Designing a nanobody against a RidA family protein

Target sequence: MPVTRFSPDGLQPHTPYEHVAVATGSRHIHVSGQIARLADGSPVAPGDLTGQVAQALRNTGRALAGADASFEDVVRLTFYVTNWSPEKIGPFMAGIESVVEELGLPWPLPPASLIGVDHLFEPDVLVELEATAISE

Starting nanobody: EVQLVESGGGLVQAGESLRLSCAASGSVSYFFYMGWYRQPPGKQREGVAAIDMIDKTEYAESVKGRFAISKANAKNTVYLQMNSLRPEDTAVYYCKVANFFGGYWGQGTQVTVSS

The two are predicted to dock like this:
């Protein structure tokens, strides 16, 4: 496997993501920020953070497949969520959980961040997802 | 602040069963880890069973097939069903839960298994 994921002692244990990913490979794959939009631009799950997280992950999977890659090649996930507050963690995580089997997400997830922002590009967009992958 | 309430411990005979429960409450109650540890007399605390947010379970080798962990998400409660108890299972049992703000331990409940 070109990507090894692990969580060393001394970092918070039991997290739903691994703290570290180490990858070897010549292909460095960068996926543009994905939001809950279909290919024709129509929105998915307006006002629904759970649904938008799920769709952003689906779109990321499609982008990875276009590069002959999958979530197994991902070394980094970064989620940007508008107007973040701690009570949104449940709906946010439910979005991820809803697509784990569908998309074959590594579990625990690859190294991940969640970053609160004021706005994203469009007012209806609640979450944007960036991903980086490395493959042979 | 997270508070944990453990219950279900007690004195039982070898071969009998007990069910432990641990209810978590507090201002931020999403937990990605819930589990049970135990501390036998004169020994270090050891992991017993764990369940994560996608219902994946892990068990210590010494309890596989006899103990079962489960959870009720709506109640933020984790359970440990302990069947076919042995004197070696005598210990203080602690629940542990974790969220993105830290790990939290119960006060412990005594389980004593007599021969």
């Amino acid at each position: 496997m070109p990507v090894t994921r692990f969580s060393p002692d001394g970092l918070q244990p039991h997290t739903p993501y691994e703290h570290v990913a180490v990858a070897t490979g010549s292909r460095h794959i960068h996926v543009s920020g994905q939001i809950a939009r279909l290919a024709d631009g129509s929105p998915v799950a307006p006002g629904d953070l759970t649904g938008q997280v799920a769709q952003a992950l689906r779109n990321t999977g499609r982008a990875l497949a276009g590069a002959d890659a999958s979530f197994e090649d991902v070394v980094r996930l970064t989620f940007y969520v508008t107007n973040w507050s701690p009570e949104k963690i449940g709906p946010f995580m439910a979005g991820i959980e809803s697509v784990v089997e569908e998309l074959g997400l590594p579990w625990p997830l690859p190294p991940a961040s969640l970053i609160g922002v004021d706005h994203l590009f469009e007012p209806d967009v609640l979450v944007e997802l960036e991903a980086t992958a490395i493959s042979e | 602040e997270v508070q944990l309430v453990e219950s279900g411990g007690g004195l039982v005979q070898a071969g009998e069963s007990l069910r432990l429960s641990c209810a978590a409450s507090g201002s931020v109650s999403y937990f990605f880890y819930m589990g049970w540890y135990r501390q036998p007399p004169g020994k270090q605390r050891e992991g017993v069973a764990a369940i994560d947010m996608i219902d994946k379970t892990e068990y210590a080798e010494s309890v596989k097939g006899r103990f079962a962990i489960s959870k009720a998400n709506a109640k933020n409660t984790v359970y440990l069903q302990m069947n076919s108890l042995r004197p070696e299972d005598t210990a203080v049992y602690y629940c542990k839960v974790a969220n993105f703000f830290g790990g939290y331990w119960g006060q412990g409940t005594q389980v004593t298994v007599s021969s």

Residues are numbered sequentially along each chain, not by an antibody convention. The target site combines a helical face, including Ile89, Met93 and Glu97, with loops bearing Gln12 to Tyr17 and Trp107. All structures and outcomes here are computed predictions, untested by experiment. Each step makes substitutions in the current lead, the best nanobody so far, and is judged against it.

Step 1. Problem: Is the Asp55Asn variant a stronger binder? Solution: No, it is predicted to bind about as well. Neither side chain at this CDR2 position holds a lasting contact with the target, which may be why removing the charge matters little. Binder Phe100 loses touch with target Met93, but at no evident cost. The starting design remains the current lead.

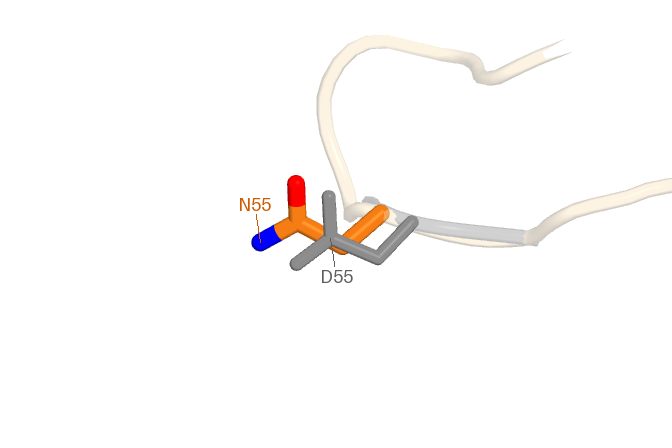
Asp55Asn has no target residue near enough to draw; close-ups show old side chains in gray, new ones in orange and target residues in blue. The close-ups each come from a single predicted structure, whose polar contacts are dashed; the discussion ignores those that don't recur across predictions.

Step 2. Problem: What happens to affinity when Phe100Leu is introduced? Solution: Predicted affinity falls. In CDR3, the phenylalanine ring lies against target Pro16, Tyr17, Ile89 and Met93, whereas leucine makes only a backbone hydrogen bond to Gln12. Binder Phe32 trades target His14 and Thr15 for Ile89 and Met93, and binder Met53 leaves Pro16. Leucine seems unable to fill the ring's place, and is dropped.

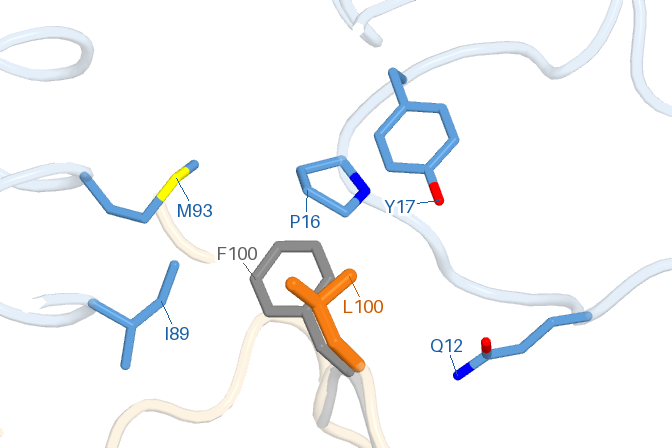
Phe100Leu with target Gln12, Pro16, Tyr17, Ile89 and Met93.

Step 3. Problem: Does Ile54Val+Phe100Leu outperform the current lead? Solution: No, it is predicted to underperform. Valine shortens a CDR2 side chain that rests on target Trp107, but the variant cannot be placed reliably, so its contacts are unknown. Phe100Leu is already unfavorable alone, leaving valine's effect unclear.

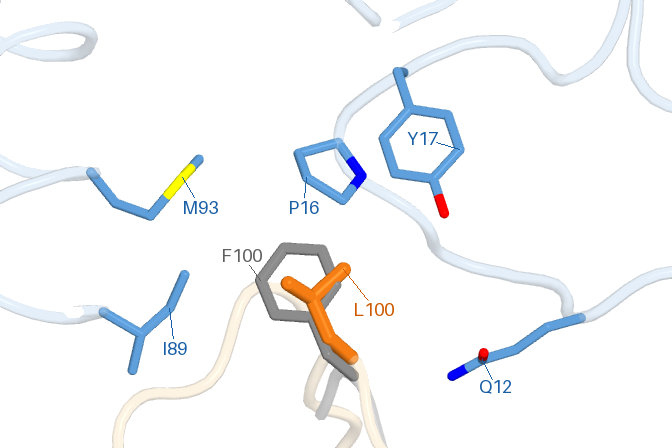
The Phe100Leu substitution beside target Gln12, Pro16, Tyr17, Ile89 and Met93.

Step 4. Problem: Would you expect Met53Tyr to destabilise the complex? Solution: Yes, the complex is predicted to be less stable. Tyrosine in CDR2 touches the same target residues as methionine: Pro16, Met93, Glu97 and Trp107. However, binder Tyr30 loses its hydrogen bond to Glu97, and binder Phe100 loses Met93. The bulky ring may crowd its neighbours, and methionine stays.

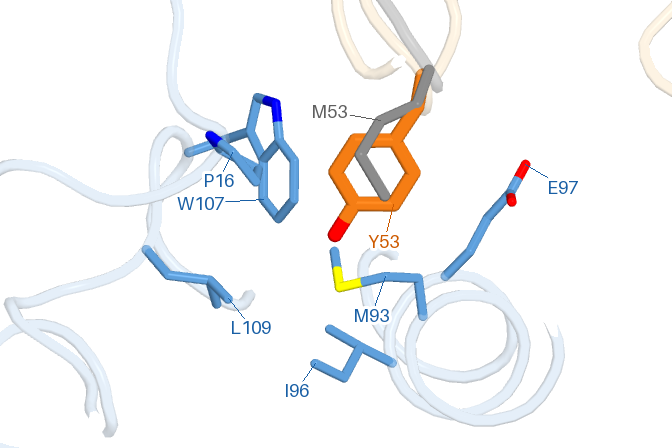
Met53Tyr among target Pro16, Met93, Ile96, Glu97, Trp107 and Leu109.

Step 5. Problem: How does Tyr33Asn affect recognition of the target? Solution: Predicted recognition suffers, so tyrosine is kept. Both side chains at this CDR1 position touch target His14, so the contacts alone do not explain the result. Possibly a broad aromatic ring covers histidine better than a small amide does.

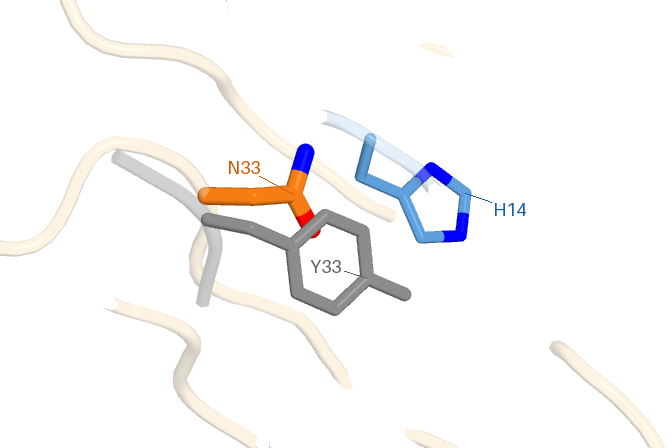
Tyr33Asn beside target His14.

Step 6. Problem: Should Tyr33Ser+Phe101Tyr be considered a downgrade? Solution: Yes, a large predicted downgrade, with no dependable binding geometry. Serine removes the ring next to target His14, while tyrosine adds a hydroxyl to a CDR3 residue that only grazes target Pro86. Losing Tyr33 plausibly contributes, given step 5, but the two effects cannot be separated.

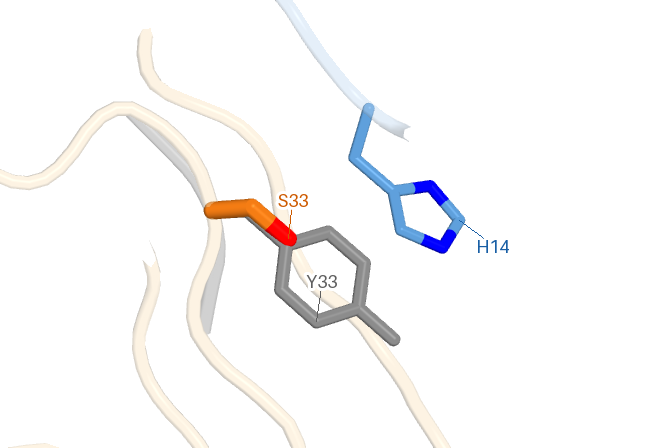
Tyr33Ser beside target His14.

Step 7. Problem: Is Tyr33Ile+Asp52Asn+Lys56Asn+Gly102Pro a stronger binder? Solution: No, it is predicted to be weaker. Ile33 still meets target His14, while CDR2 position 52 swaps its hydrogen bond to target Trp107 for contact with His14. Positions 56 and 102 lose their faint contacts with target Trp107 and Gln12. The nanobody shifts, gaining contacts at target Gln12, Pro86 and Ile89 as binder Phe32 leaves His14 and Thr15. No single substitution can be blamed, and none is kept.

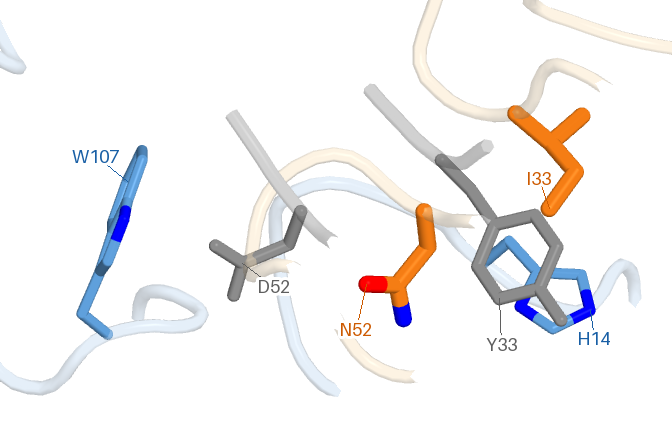
Tyr33Ile and Asp52Asn with target His14 and Trp107.

Step 8. Problem: What happens to affinity with Ile54Met? Solution: Predicted affinity holds steady. Methionine keeps isoleucine's contact with target Trp107 and also reaches Glu97 and Val100. The wider reach brings no clear benefit, perhaps because a flexible chain costs more to immobilise. Isoleucine stays.

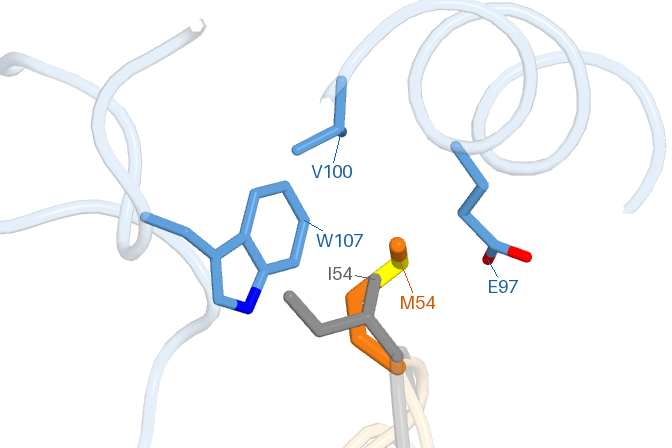
Ile54Met with target Glu97, Val100 and Trp107.

Step 9. Problem: Does Phe100Met outperform the current lead? Solution: No, it is predicted to underperform and is set aside. Methionine retains target Ile89 but gives up Pro16, Tyr17 and Met93, and binder Phe32 again moves from His14 and Thr15 toward Ile89. As with leucine, being hydrophobic seems insufficient without the flat ring that spans loop and helix.

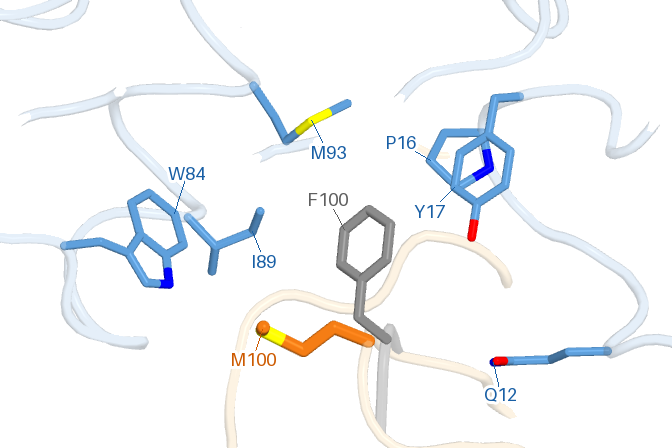
Phe100Met with target Gln12, Pro16, Tyr17, Trp84, Ile89 and Met93.

Step 10. Problem: Would you expect Asp52Leu+Phe100Ala to destabilise the complex? Solution: Yes, severely, according to the prediction, which yields no trustworthy arrangement of the partners. Leucine's side chain cannot make aspartate's hydrogen bond to target Trp107, and alanine leaves only a methyl group where the ring was. Either loss could contribute.

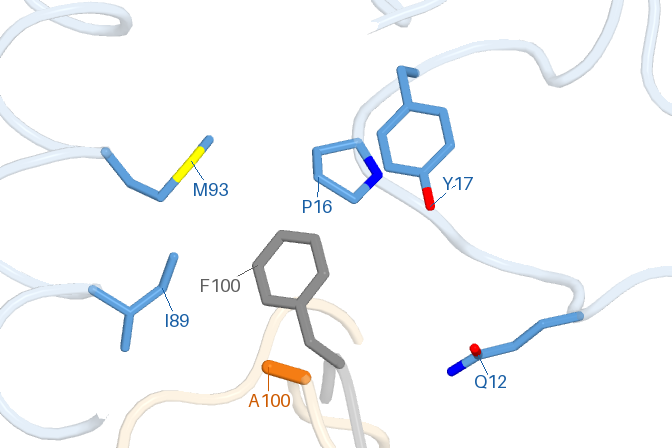
Phe100Ala with target Gln12, Pro16, Tyr17, Ile89 and Met93.

Step 11. Problem: How does Tyr30Phe+Lys56Arg affect recognition? Solution: Predicted recognition improves, and this variant becomes the current lead. In CDR1, Phe30 stays against target Ile89 and Met93 but lacks tyrosine's hydrogen bond to Glu97. In CDR2, where lysine only brushes target Trp107, arginine lies against it and hydrogen-bonds to its backbone. A flat guanidinium group suits both roles, making arginine a plausible contributor, though neither substitution is tested alone.

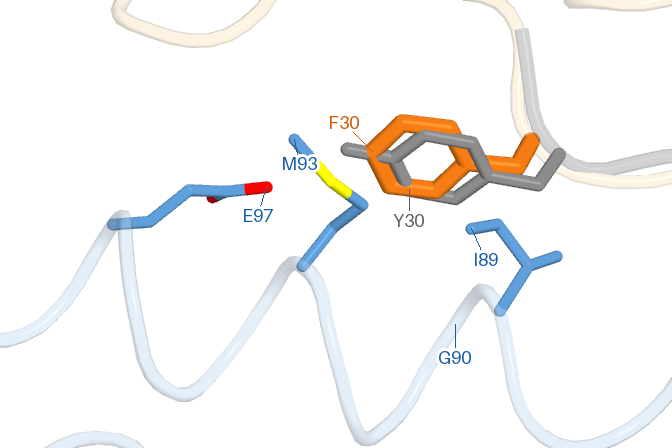
Tyr30Phe with target Ile89, Gly90, Met93 and Glu97.

Step 12. Problem: Should Met53Ser be considered a downgrade? Solution: No, it is a predicted upgrade and is carried forward. Serine gives up methionine's contacts with target Pro16, Met93 and Trp107 but hydrogen-bonds to Glu97, which binder Phe30 now also touches. A small hydroxyl donor apparently suits this carboxylate better than hydrophobic bulk does.

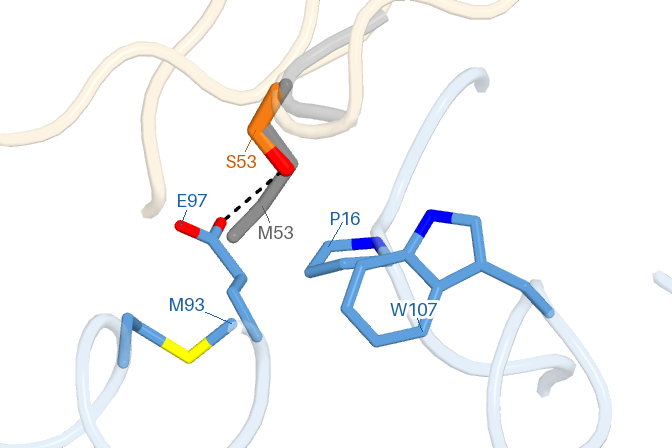
Met53Ser with target Pro16, Met93, Glu97 and Trp107.

Step 13. Problem: Is Ser53Glu+Phe100Tyr a stronger binder? Solution: No, it is predicted to be far weaker. Glu53 touches target Glu97 and Trp107, but replaces the hydrogen bond with a negative charge close to another. Tyr100 keeps target Pro16, Tyr17 and Ile89 while losing Met93, and binder Phe30 loses Glu97. Repulsion is a likely factor, although tyrosine may share the blame.

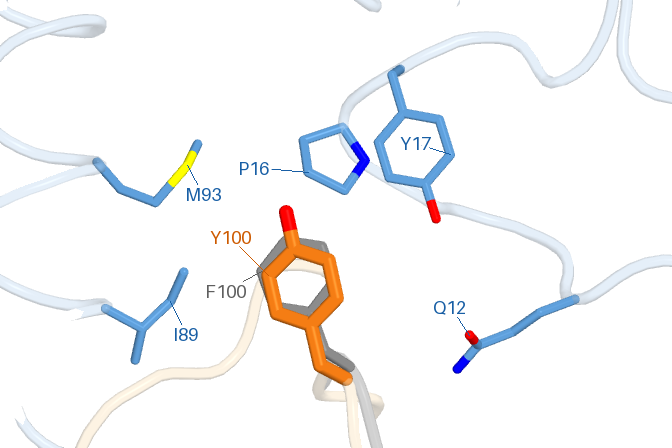
Phe100Tyr with target Gln12, Pro16, Tyr17, Ile89 and Met93.

Step 14. Problem: What happens to affinity with Ser53Gly+Arg56Asn? Solution: Predicted affinity falls, and the current lead stands. Gly53 and Asn56 only skim target Glu97 and Trp107, respectively, and both hydrogen bonds disappear. Binder Ile54 gains contact with target Val100, apparently too little to compensate. Small size alone may not suffice at position 53, though the losses are confounded.

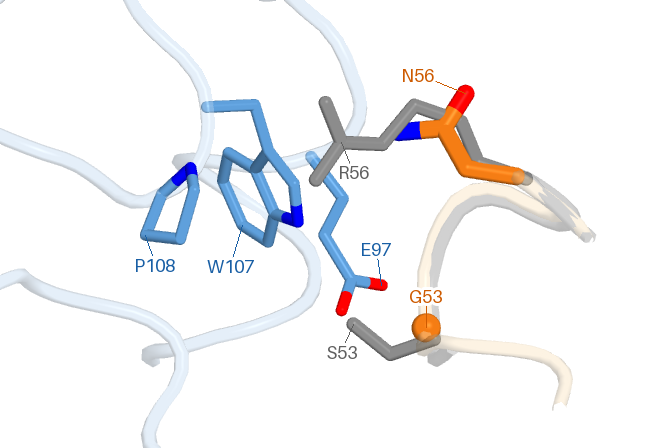
Arg56Asn and Ser53Gly with target Glu97, Trp107 and Pro108.

Step 15. Problem: Does Phe30Tyr+Tyr33Asp+Ser53Val+Phe100Ile outperform the current lead? Solution: No, it is predicted to underperform badly, and how it would sit on the target is uncertain. Position 30 regains a hydroxyl, but the ring beside target His14, the serine bonded to Glu97 and the CDR3 ring all go together. Their combined loss probably hides any effect of Tyr30.

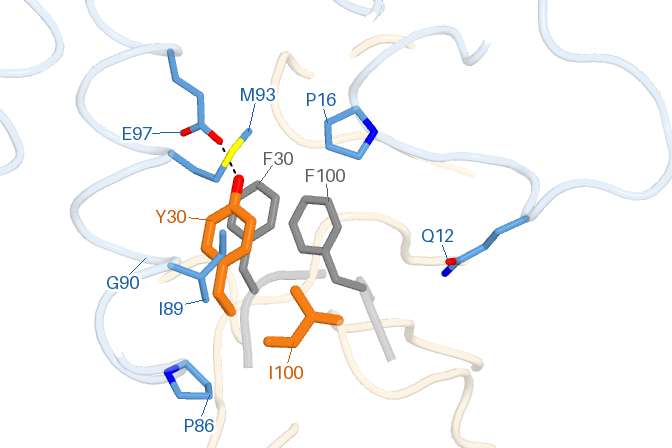
Phe30Tyr and Phe100Ile with target Gln12, Pro16, Pro86, Ile89, Gly90, Met93 and Glu97.

Step 16. Problem: Would you expect Val28Asp+Phe30Tyr+Thr57Ile+Ala98Asp to destabilise the complex? Solution: No, it is predicted to be stabilised, and all four substitutions are kept. Tyr30 retains target Ile89, Met93 and Glu97 and restores the hydrogen bond to Glu97. In CDR3, Asp98 hydrogen-bonds to target His14 where alanine has no stable contact, and binder Phe101 gains target Ile89. Positions 28 and 57 make no lasting target contact before or after. The added hydrogen bonds may explain the gain, but neither is isolated.

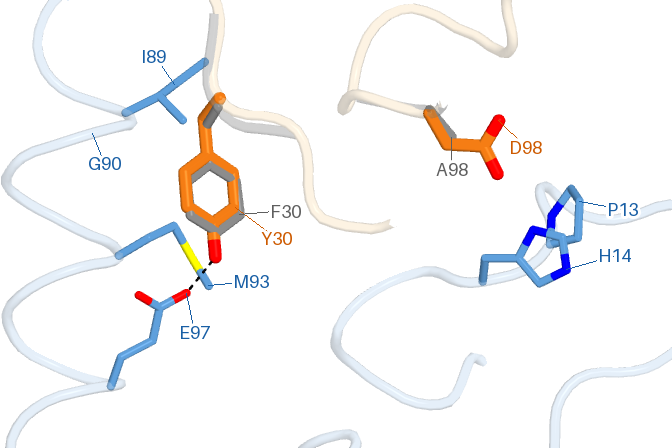
Phe30Tyr and Ala98Asp with target Pro13, His14, Ile89, Gly90, Met93 and Glu97.

Step 17. Problem: How does Asp52Trp+Ser53Pro+Arg56Lys+Phe100Pro affect recognition? Solution: Predicted recognition suffers greatly, and no credible complex emerges. Tryptophan adds bulk where Asp52 now only grazes target Trp107, while the other substitutions remove the hydroxyl bonded to Glu97, the guanidinium at Trp107 and the Phe100 ring. The prolines may also distort their loops. The current lead is unchanged.

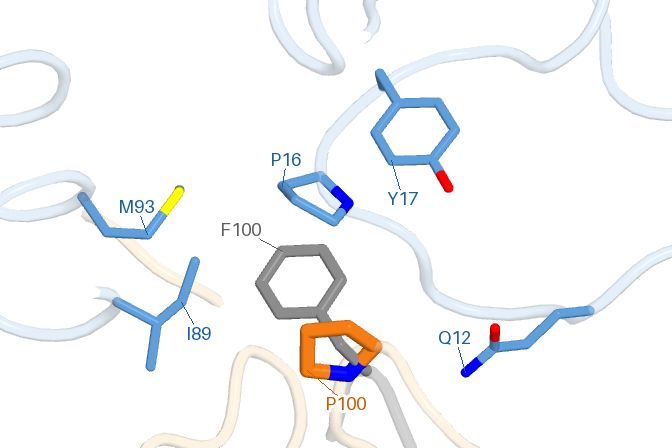
Phe100Pro with target Gln12, Pro16, Tyr17, Ile89 and Met93.

Step 18. Problem: Should Tyr30Ala+Tyr33Gly+Asp98Tyr+Phe100Tyr be considered a downgrade? Solution: Yes, a steep predicted downgrade, with the binding mode unresolved. Ala30 removes the ring and hydroxyl facing the target helix, Gly33 and Tyr98 replace two partners of target His14, and Tyr100 adds a hydroxyl in largely hydrophobic surroundings. Their individual costs are unknown.

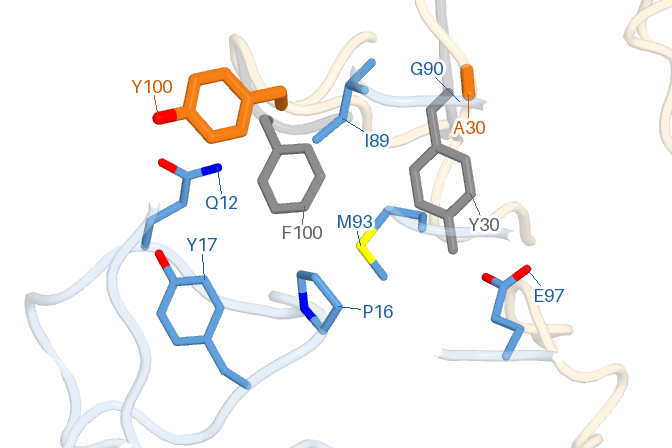
Phe100Tyr and Tyr30Ala with target Gln12, Pro16, Tyr17, Ile89, Gly90, Met93 and Glu97.

The best design comes from step 16 and differs from the start by Val28Asp+Met53Ser+Lys56Arg+Thr57Ile+Ala98Asp. It is predicted to bind far better than the starting nanobody, with moderate confidence in the modelled interface.

Final nanobody: EVQLVESGGGLVQAGESLRLSCAASGSDSYFFYMGWYRQPPGKQREGVAAIDSIDRIEYAESVKGRFAISKANAKNTVYLQMNSLRPEDTAVYYCKVDNFFGGYWGQGTQVTVSS

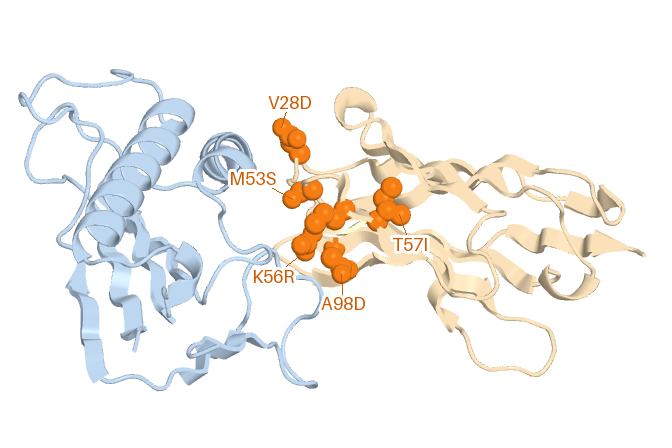
The whole final complex, with the target in pale blue, the binder in pale orange and side chains that differ from the start as orange spheres.

What does this target want from a binder? The predictions favor an aromatic core: Phe100 spanning target Pro16, Tyr17, Ile89 and Met93, a ring at position 30 against the helix, and Phe32 and Tyr33 along the loop around target His14. Around that core they favor well-matched polar partners, most clearly Ser53 for target Glu97. With less direct evidence, they also favor Tyr30 for Glu97, Asp98 for His14 and Arg56 for Trp107. Binder Asn99 holds target Gln12 through a backbone hydrogen bond, and position 54 accepts isoleucine or methionine against Trp107.

The predictions argue against replacing Phe100, even with leucine or methionine, against shrinking Tyr33, and against a bulky ring or, probably, a negative charge at position 53. Additional contacts do not by themselves improve predicted binding; what seems to count is how well each side chain's shape and chemistry match the surface it meets.